# Mutating a minibinder against a Nocardia DUF6301 family protein

The target was a DUF6301 family protein from Nocardia.

Target sequence: MYADIEGAVRLVRHAAEFEWTWSESDLRDFSLRVNWRLEFIQDGAAKLVTDFAVNRRDARVFLFHSRIEYISAPVSDVIVPKGRDVADQALWRFRDLGSALSEGLGMPYQVREFSSGDEIFWKLSKVVVALMRSSRAVHMFIYSPQRWELDEEMRRQDAETQELYEEE

Starting binder sequence: SKEELIVILIEKVAELERLVIRGGSDDDDDDEGIEKANKLMEEIEKLMEEAGLDKDTSALGQMAEDIYEEFEEIIEEEQ

Computed backbone of the complex, before any changes:
């Protein structure tokens, strides 16, 4: 499994510097800045082609009332065949990416570990950058702060509900 | 309203993507993940019909199909 660490670092540097308004027009302007190809924007969905040296270069965007919620893209190869070595490689690539991004962004805001995967978040002035590991790949998410706060509130509410069920 | 249906649809497609990105269900590569993905796809198709969106020409419909095909590839390799 290959991870495009240099590509991910360049993406994040551009995302940190970009003057986000989170409007739909940001997708065209940002795509030009990072040299991605914007394929379409229609009906609250958008697709871009990344320049990463990995086997899947589709970046996906969801928009709510014409505002960007987040951009997602794989920053590693996506390996379809299941295996323990693939899962180990995903973890190694995730750690390599996390280390490289922390050098550029500073200490993570939060690190989460789940049985199904791991997540690292960096909270910047106009963007939240996330790195997410599965057993088959590492993806990057570039969040609007508004969408990130909504997801965090929903996660907090779900956790409180879970704790109520687990208390005896 | 159609606007409310499209909002729910967007969230369902995003949920399907996160399911596929995380490599299936939380219970590993079992039938539960397959059933959840199939249920999401059925809900997406119903919402598209209610919203009057064509699955073959709508961007959301095409994205949902692409995501589901990625999931199918994972399932086929596990069998």
């Amino acid at each position: 499994m290959y991870a495009d660490i240099e590509g991910a670092v360049r993406l994040v540097r551009h995302a940190a510097e970009f003057e986000w308004t989170w409007s739909e027009s940001d997708l065209r302007d940002f795509s030009l800045r990072v040299n991605w190809r914007l394929e379409f924007i229609q009906d609250g969905a958008a697709k871009l082609v990344t320049d990463f040296a990995v086997n899947r270069r589709d970046a996906r965007v969801f928009l709510f009332h014409s505002r960007i919620e987040y951009i997602s893209a794989p920053v590693s190869d996506v390996i379809v065949p299941k295996g323990r070595d693939v899962a180990d490689q995903a973890l190694w690539r995730f750690r390599d990416l996390g280390s490289a991004l922390s050098e550029g962004l500073g200490m993570p805001y939060q690190v989460r570990e789940f049985s199904s995967g791991d997540e690292i978040f960096w909270k910047l002035s106009k963007v939240v950058v996330a790195l997410m590991r599965s057993s088959r790949a590492v993806h990057m998410f570039i969040y609007s702060p508004q969408r990130w706060e909504l997801d965090e509130e929903m996660r907090r509410q779900d956790a409180e509900t879970q704790e109520l069920y687990e208390e005896e | 309203s159609k606007e409310e249906l499209i909002v729910i649809l967007i969230e369902k497609v995003a949920e399907l993507e996160r399911l596929v990105i995380r490599g299936g269900s939380d219970d590993d590569d079992d039938d539960e993940g397959i059933e959840k993905a199939n249920k999401l796809m059925e809900e997406i198709e119903k919402l598209m019909e209610e919203a009057g969106l064509d699955k073959d020409t709508s961007a959301l419909g095409q994205m949902a199909e692409d995501i589901y095909e990625e999931f199918e590839e994972i399932i086929e390799e596990e069998q």

All structures and binding outcomes here came from computation, not experiment.

## Step 1: A14V/M63I

A14V/M63I left predicted affinity about the same, so the starting design remained the parent sequence. In binder helix 1, Val14 added target Tyr70 to an existing contact with Phe62. In helix 3, Ile63 lost methionine's reach to target Ala45, Ala46 and Arg60. Gain and loss may have cancelled.

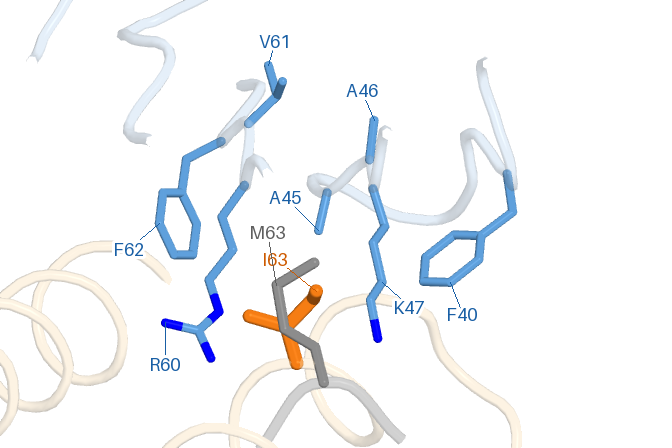
M63I, with the old side chain gray, the new one orange and target residues including Phe40, Ala45 and Phe62 blue. The close-ups each come from a single predicted structure, whose polar contacts are dashed; a bond that most other predictions lack is treated as absent in the text.

## Step 2: R18K/R22N/E78K

With R18K/R22N/E78K, the modelled interface deteriorated, and the mutations were dropped. Lys18 paired with target Asp151, but Asn22 and Lys78 gave up salt bridges to target Glu119 and Arg136, respectively. Lys78 also brought positive charge near target Lys82. These costs probably outweighed the gain.

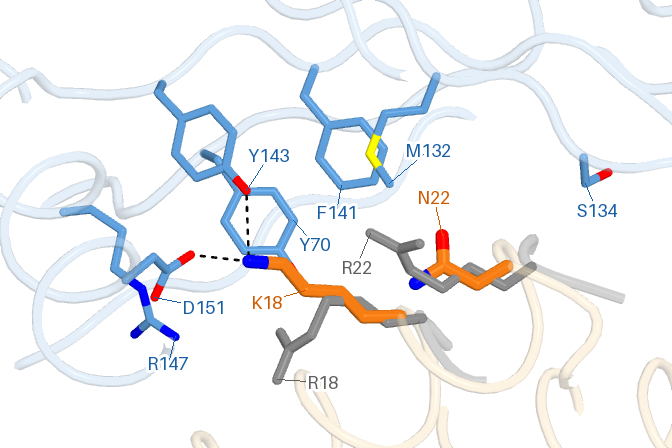
R18K/R22N near target Tyr70, Met132, Phe141 and Asp151.

## Step 3: G24F/D26E/A59G

G24F/D26E/A59G increased predicted affinity and entered the parent sequence. In helix 3, Gly59 traded packing against target Phe40 and Gln42 for a backbone hydrogen bond to Asp43, perhaps because losing the methyl group allowed a closer approach. In the binder's loop, Glu26 made a backbone hydrogen bond to target Lys82, while Phe24 only grazed target Ser135. No mutation's share was isolated.

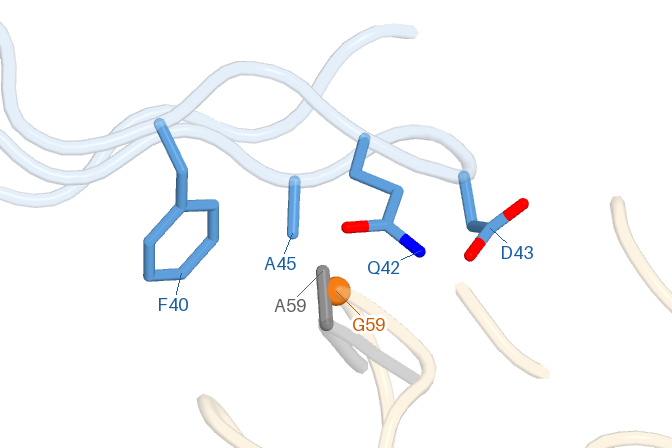
A59G beside target Phe40, Gln42 and Asp43.

## Step 4: R22F/E78N

R22F/E78N improved the modelled interface, and both were kept. Phe22 exchanged a salt bridge to target Glu119 for packing across Met132, Arg133, Ser134 and Phe141, a partly nonpolar patch that plausibly suited an aromatic ring. Near the binder's C-terminus, Asn78 replaced salt bridges with hydrogen bonds to the backbone of target Val80 and Lys82.

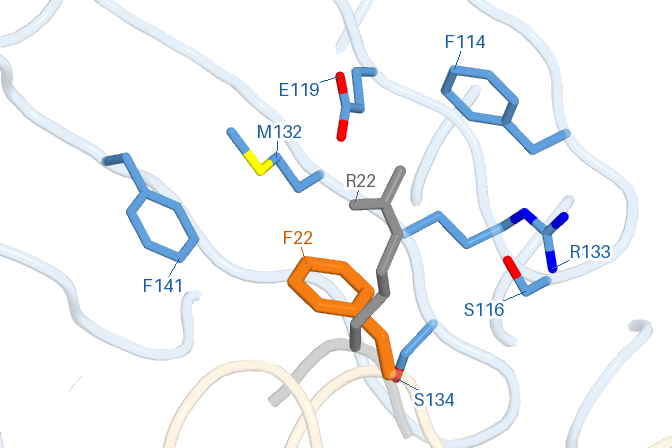
R22F among target Glu119, Met132, Ser134 and Phe141.

## Step 5: R18E/E26L/I74S

After R18E/E26L/I74S, predicted affinity decreased, and the parent sequence stood. Glu18 found no lasting partner. Leu26 lay against target Gly83, Arg84 and Ala87 but could not replace glutamate's hydrogen bond to the Gly83 backbone. Ser74 hydrogen-bonded to target Arg136 while surrendering isoleucine's packing there and on Val80. Either loss could have mattered.

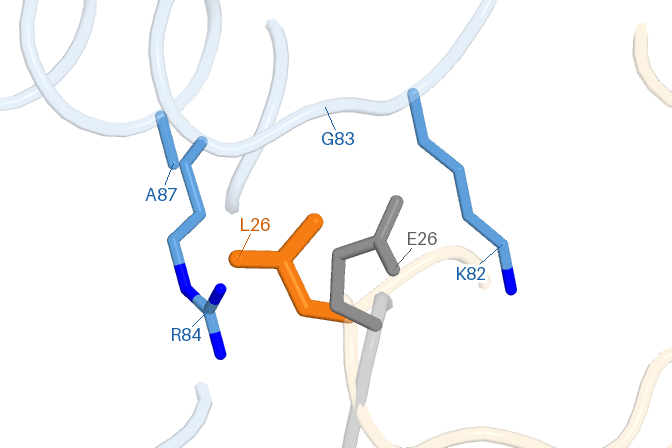
E26L near target Lys82, Gly83, Arg84 and Ala87.

## Step 6: V7A/E17H/I21L

V7A/E17H/I21L increased predicted affinity and was carried forward. His17 rested against target Arg60 and Phe62, despite losing glutamate's salt bridge and hydrogen bonds. Leu21 reached target Phe141 as well as His139, and Ala7 still touched target Phe64. Closer packing of helix 1 against the target's strands may have repaid the polar losses.

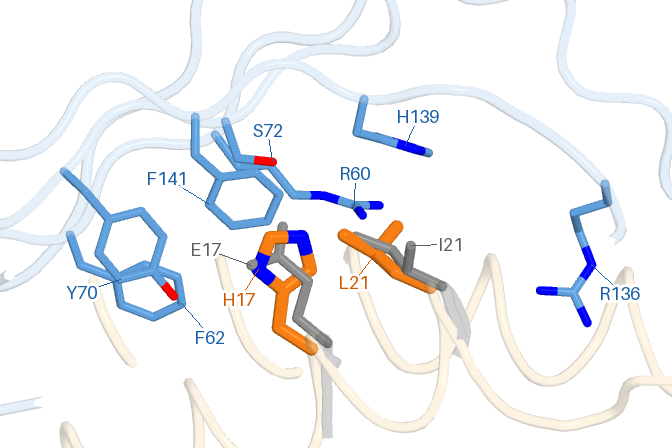
E17H/I21L facing target Arg60, Phe62, His139 and Phe141.

## Step 7: R18M/S25K/Q62I

Predicted affinity held steady with R18M/S25K/Q62I, which was not adopted. Met18 swapped a salt bridge to target Asp151 for contact with Phe141, Lys25 added a hydrogen bond to target Ser115, and Ile62 met target Phe40 as glutamine had. Binder Leu21 and Gly23 lost backbone hydrogen bonds to target Arg136, possibly offsetting any benefit.

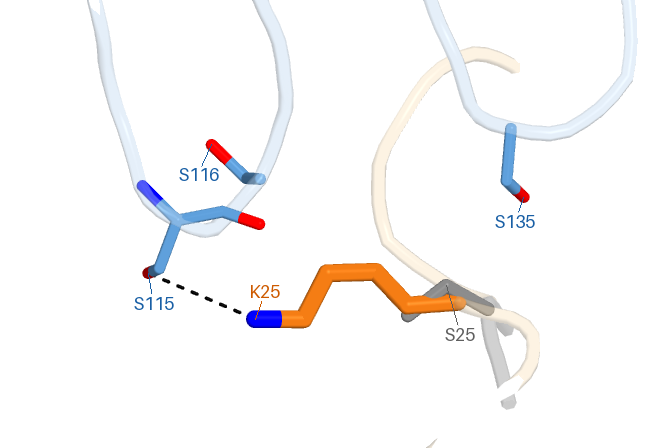
S25K beside target Ser115, Ser116 and Ser135.

## Step 8: A14I/Q62I

With A14I/Q62I, the modelled interface improved, giving a new parent sequence. Ala14 had scarcely reached target Phe62 and Tyr70, whereas Ile14 packed against both rings, apparently filling spare room. Binder His17 also gained a hydrogen bond to target Tyr70. Ile62 again touched target Phe40, and its contribution could not be separated.

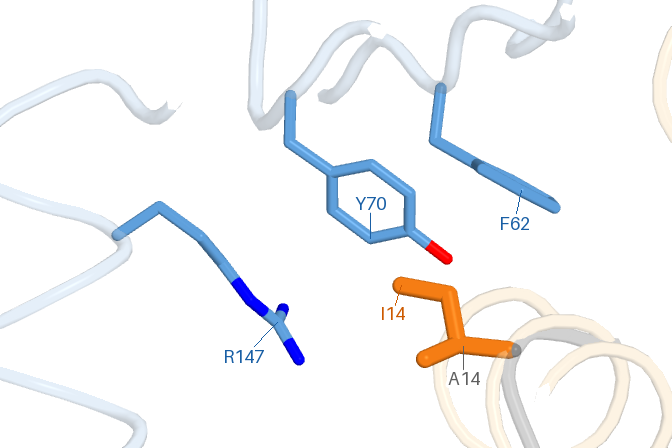
A14I with target Phe62, Tyr70 and Arg147.

## Step 9: E26D/N78L

E26D/N78L made little difference to predicted affinity and was set aside. The shorter Asp26 only brushed target Lys82, Gly83 and Arg84, and Leu78 lost asparagine's hydrogen bonds. New packing by binder Glu70 and Glu77, against target Arg56 and Pro81 respectively, may have compensated.

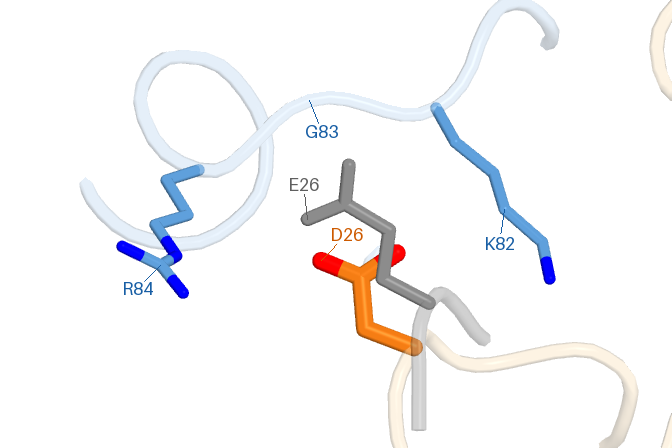
E26D beside target Lys82, Gly83 and Arg84.

## Step 10: R18Q/L21R/F24H

R18Q/L21R/F24H sharply decreased predicted affinity and was discarded. Arg21 paired with target Asp58 but sat near the like-charged Arg60, losing leucine's contact with Phe141 and its backbone hydrogen bonds to Ser134 and Arg136. His24 also lost a backbone bond to target Arg136, and Gln18 a salt bridge to target Glu119. One new charge pair seemingly could not replace this network.

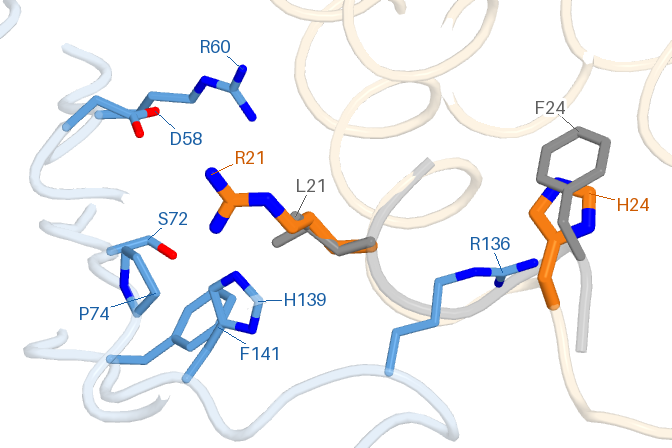
L21R/F24H among target Asp58, Arg60, Arg136 and His139.

## Step 11: G59E/E70L

Under G59E/E70L, the modelled interface deteriorated, so neither was kept. Glu59 touched target Phe40 and Gln42, but binder positions 59 and 60 lost their main-chain hydrogen bonds with target Asp43, again suggesting that glycine permitted a close fit. Uncharged Leu70 forfeited salt bridges to target Arg56 and Arg60.

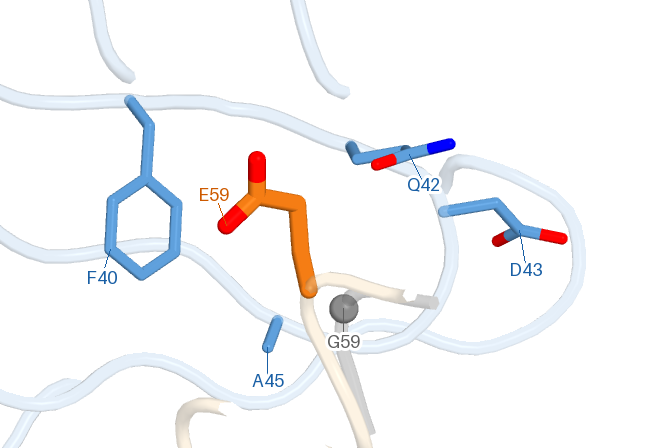
G59E near target Phe40, Gln42 and Asp43.

## Step 12: F22Q/E26W/M63Y

F22Q/E26W/M63Y decreased predicted affinity greatly and was rejected. The binder could not be placed reliably, so no new contacts explained the result. In the parent sequence, Phe22 had covered target Met132 and Phe141, Glu26 had bonded to the backbone of target Arg84, and Met63 had nestled against target Ala45, Arg60 and Phe62, where a rigid ring might not fit.

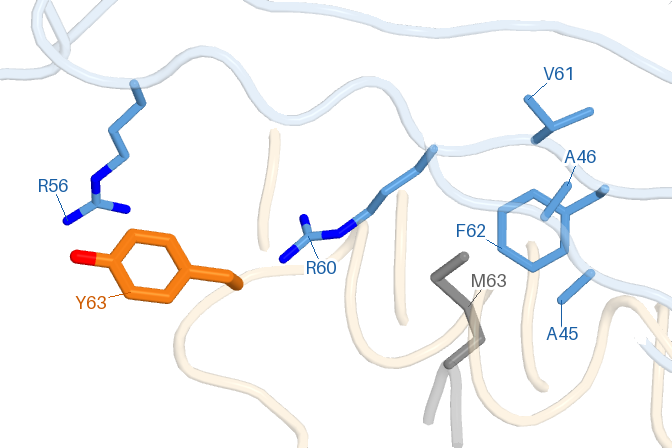
M63Y laid onto the earlier design's pose, near target Ala45, Arg60 and Phe62.

## Step 13: H17R/F22H/I74R

With H17R/F22H/I74R, the modelled interface deteriorated severely, and the parent sequence was retained. Arg17 sat by target Arg60 and Arg74 by target Arg136, probably creating repulsion where histidine and isoleucine had packed. The smaller, more polar His22 merely skimmed the surface, losing phenylalanine's broad contact.

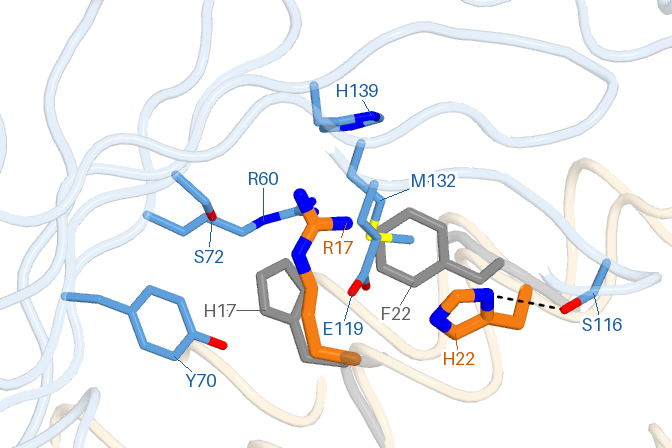
H17R/F22H with target Arg60, Tyr70, Met132 and His139.

## Step 14: I6M/V13A/E26D

I6M/V13A/E26D left predicted affinity essentially unchanged and went no further. Met6 loosened the contact with target Phe64, Ala13 still reached target Phe62, and Asp26 again lost the hydrogen bond to target Arg84. These positions appeared tolerant of conservative changes.

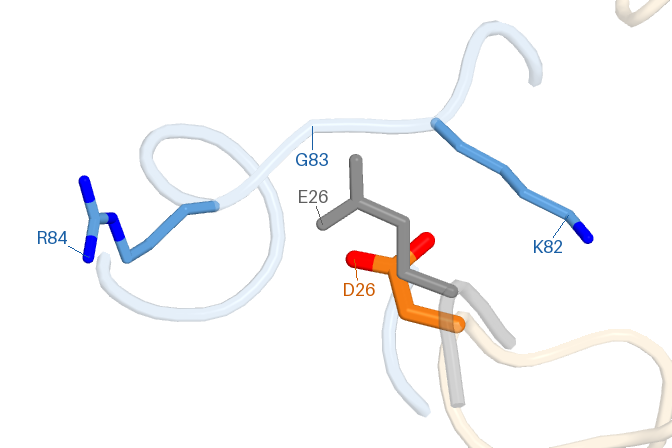
E26D facing target Lys82, Gly83 and Arg84.

## Step 15: E3L/E73G

The modelled interface fared about the same with E3L/E73G, and the parent sequence stayed. Leu3 settled against target His65, which glutamate had hardly touched, while Gly73 lost a salt bridge to target Arg56. Either the effects balanced or both were small.

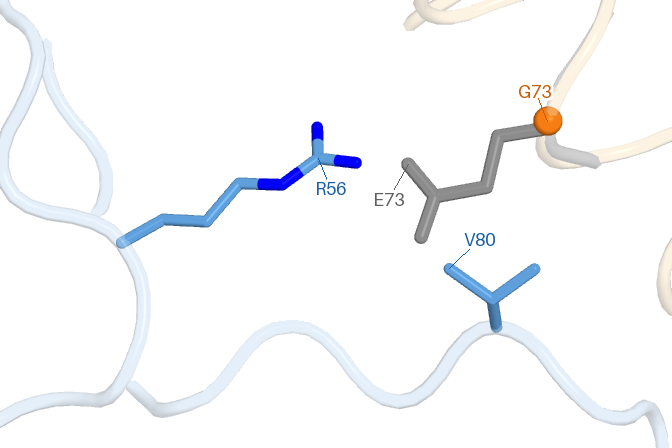
E73G near target Arg56 and Val80.

## The final design

The best design carried V7A/A14I/E17H/I21L/R22F/G24F/D26E/A59G/Q62I/E78N, from steps 3, 4, 6 and 8. Its predicted affinity was far above that of the start, and its interface was modelled with confidence.

Final binder sequence: SKEELIAILIEKVIELHRLVLFGFSEDDDDDEGIEKANKLMEEIEKLMEEAGLDKDTSGLGIMAEDIYEEFEEIIEENQ

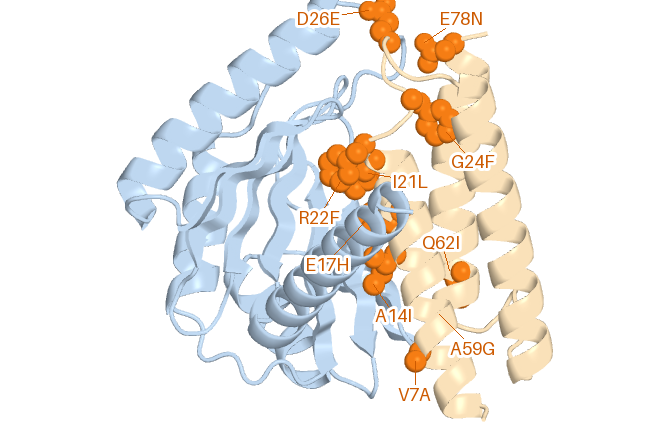
The final complex, with the target pale blue, the binder pale orange and side chains that differ from the start as orange spheres.

## What this target wants from a binder

Because mutations came in groups, preferences at single positions remained inferences. The predictions favored nonpolar packing on the target's strands: binder Ile10 and Ile14 on target Phe62, Leu21 and Phe22 around target Phe141, Ile62 on target Phe40, and a flexible Met63 by target Ala45. Binder His17 offered both packing and a hydrogen bond to target Tyr70.

Around this core, they favored glycine at binder position 59, an acid at 70 facing target Arg56 and Arg60, and a nonpolar side chain at 74. Binder residues 20 to 25 supplied backbone hydrogen bonds to target Lys82, Ser134 and Arg136, while binder positions 3, 6, 13, 26, 73 and 78 allowed some variation.

The predictions disfavored designs that put positive charge at binder positions 17, 21, 74 or 78, near the target's basic residues. They also went against those with a smaller polar residue at 22, glutamate at 59 or no charge at 70.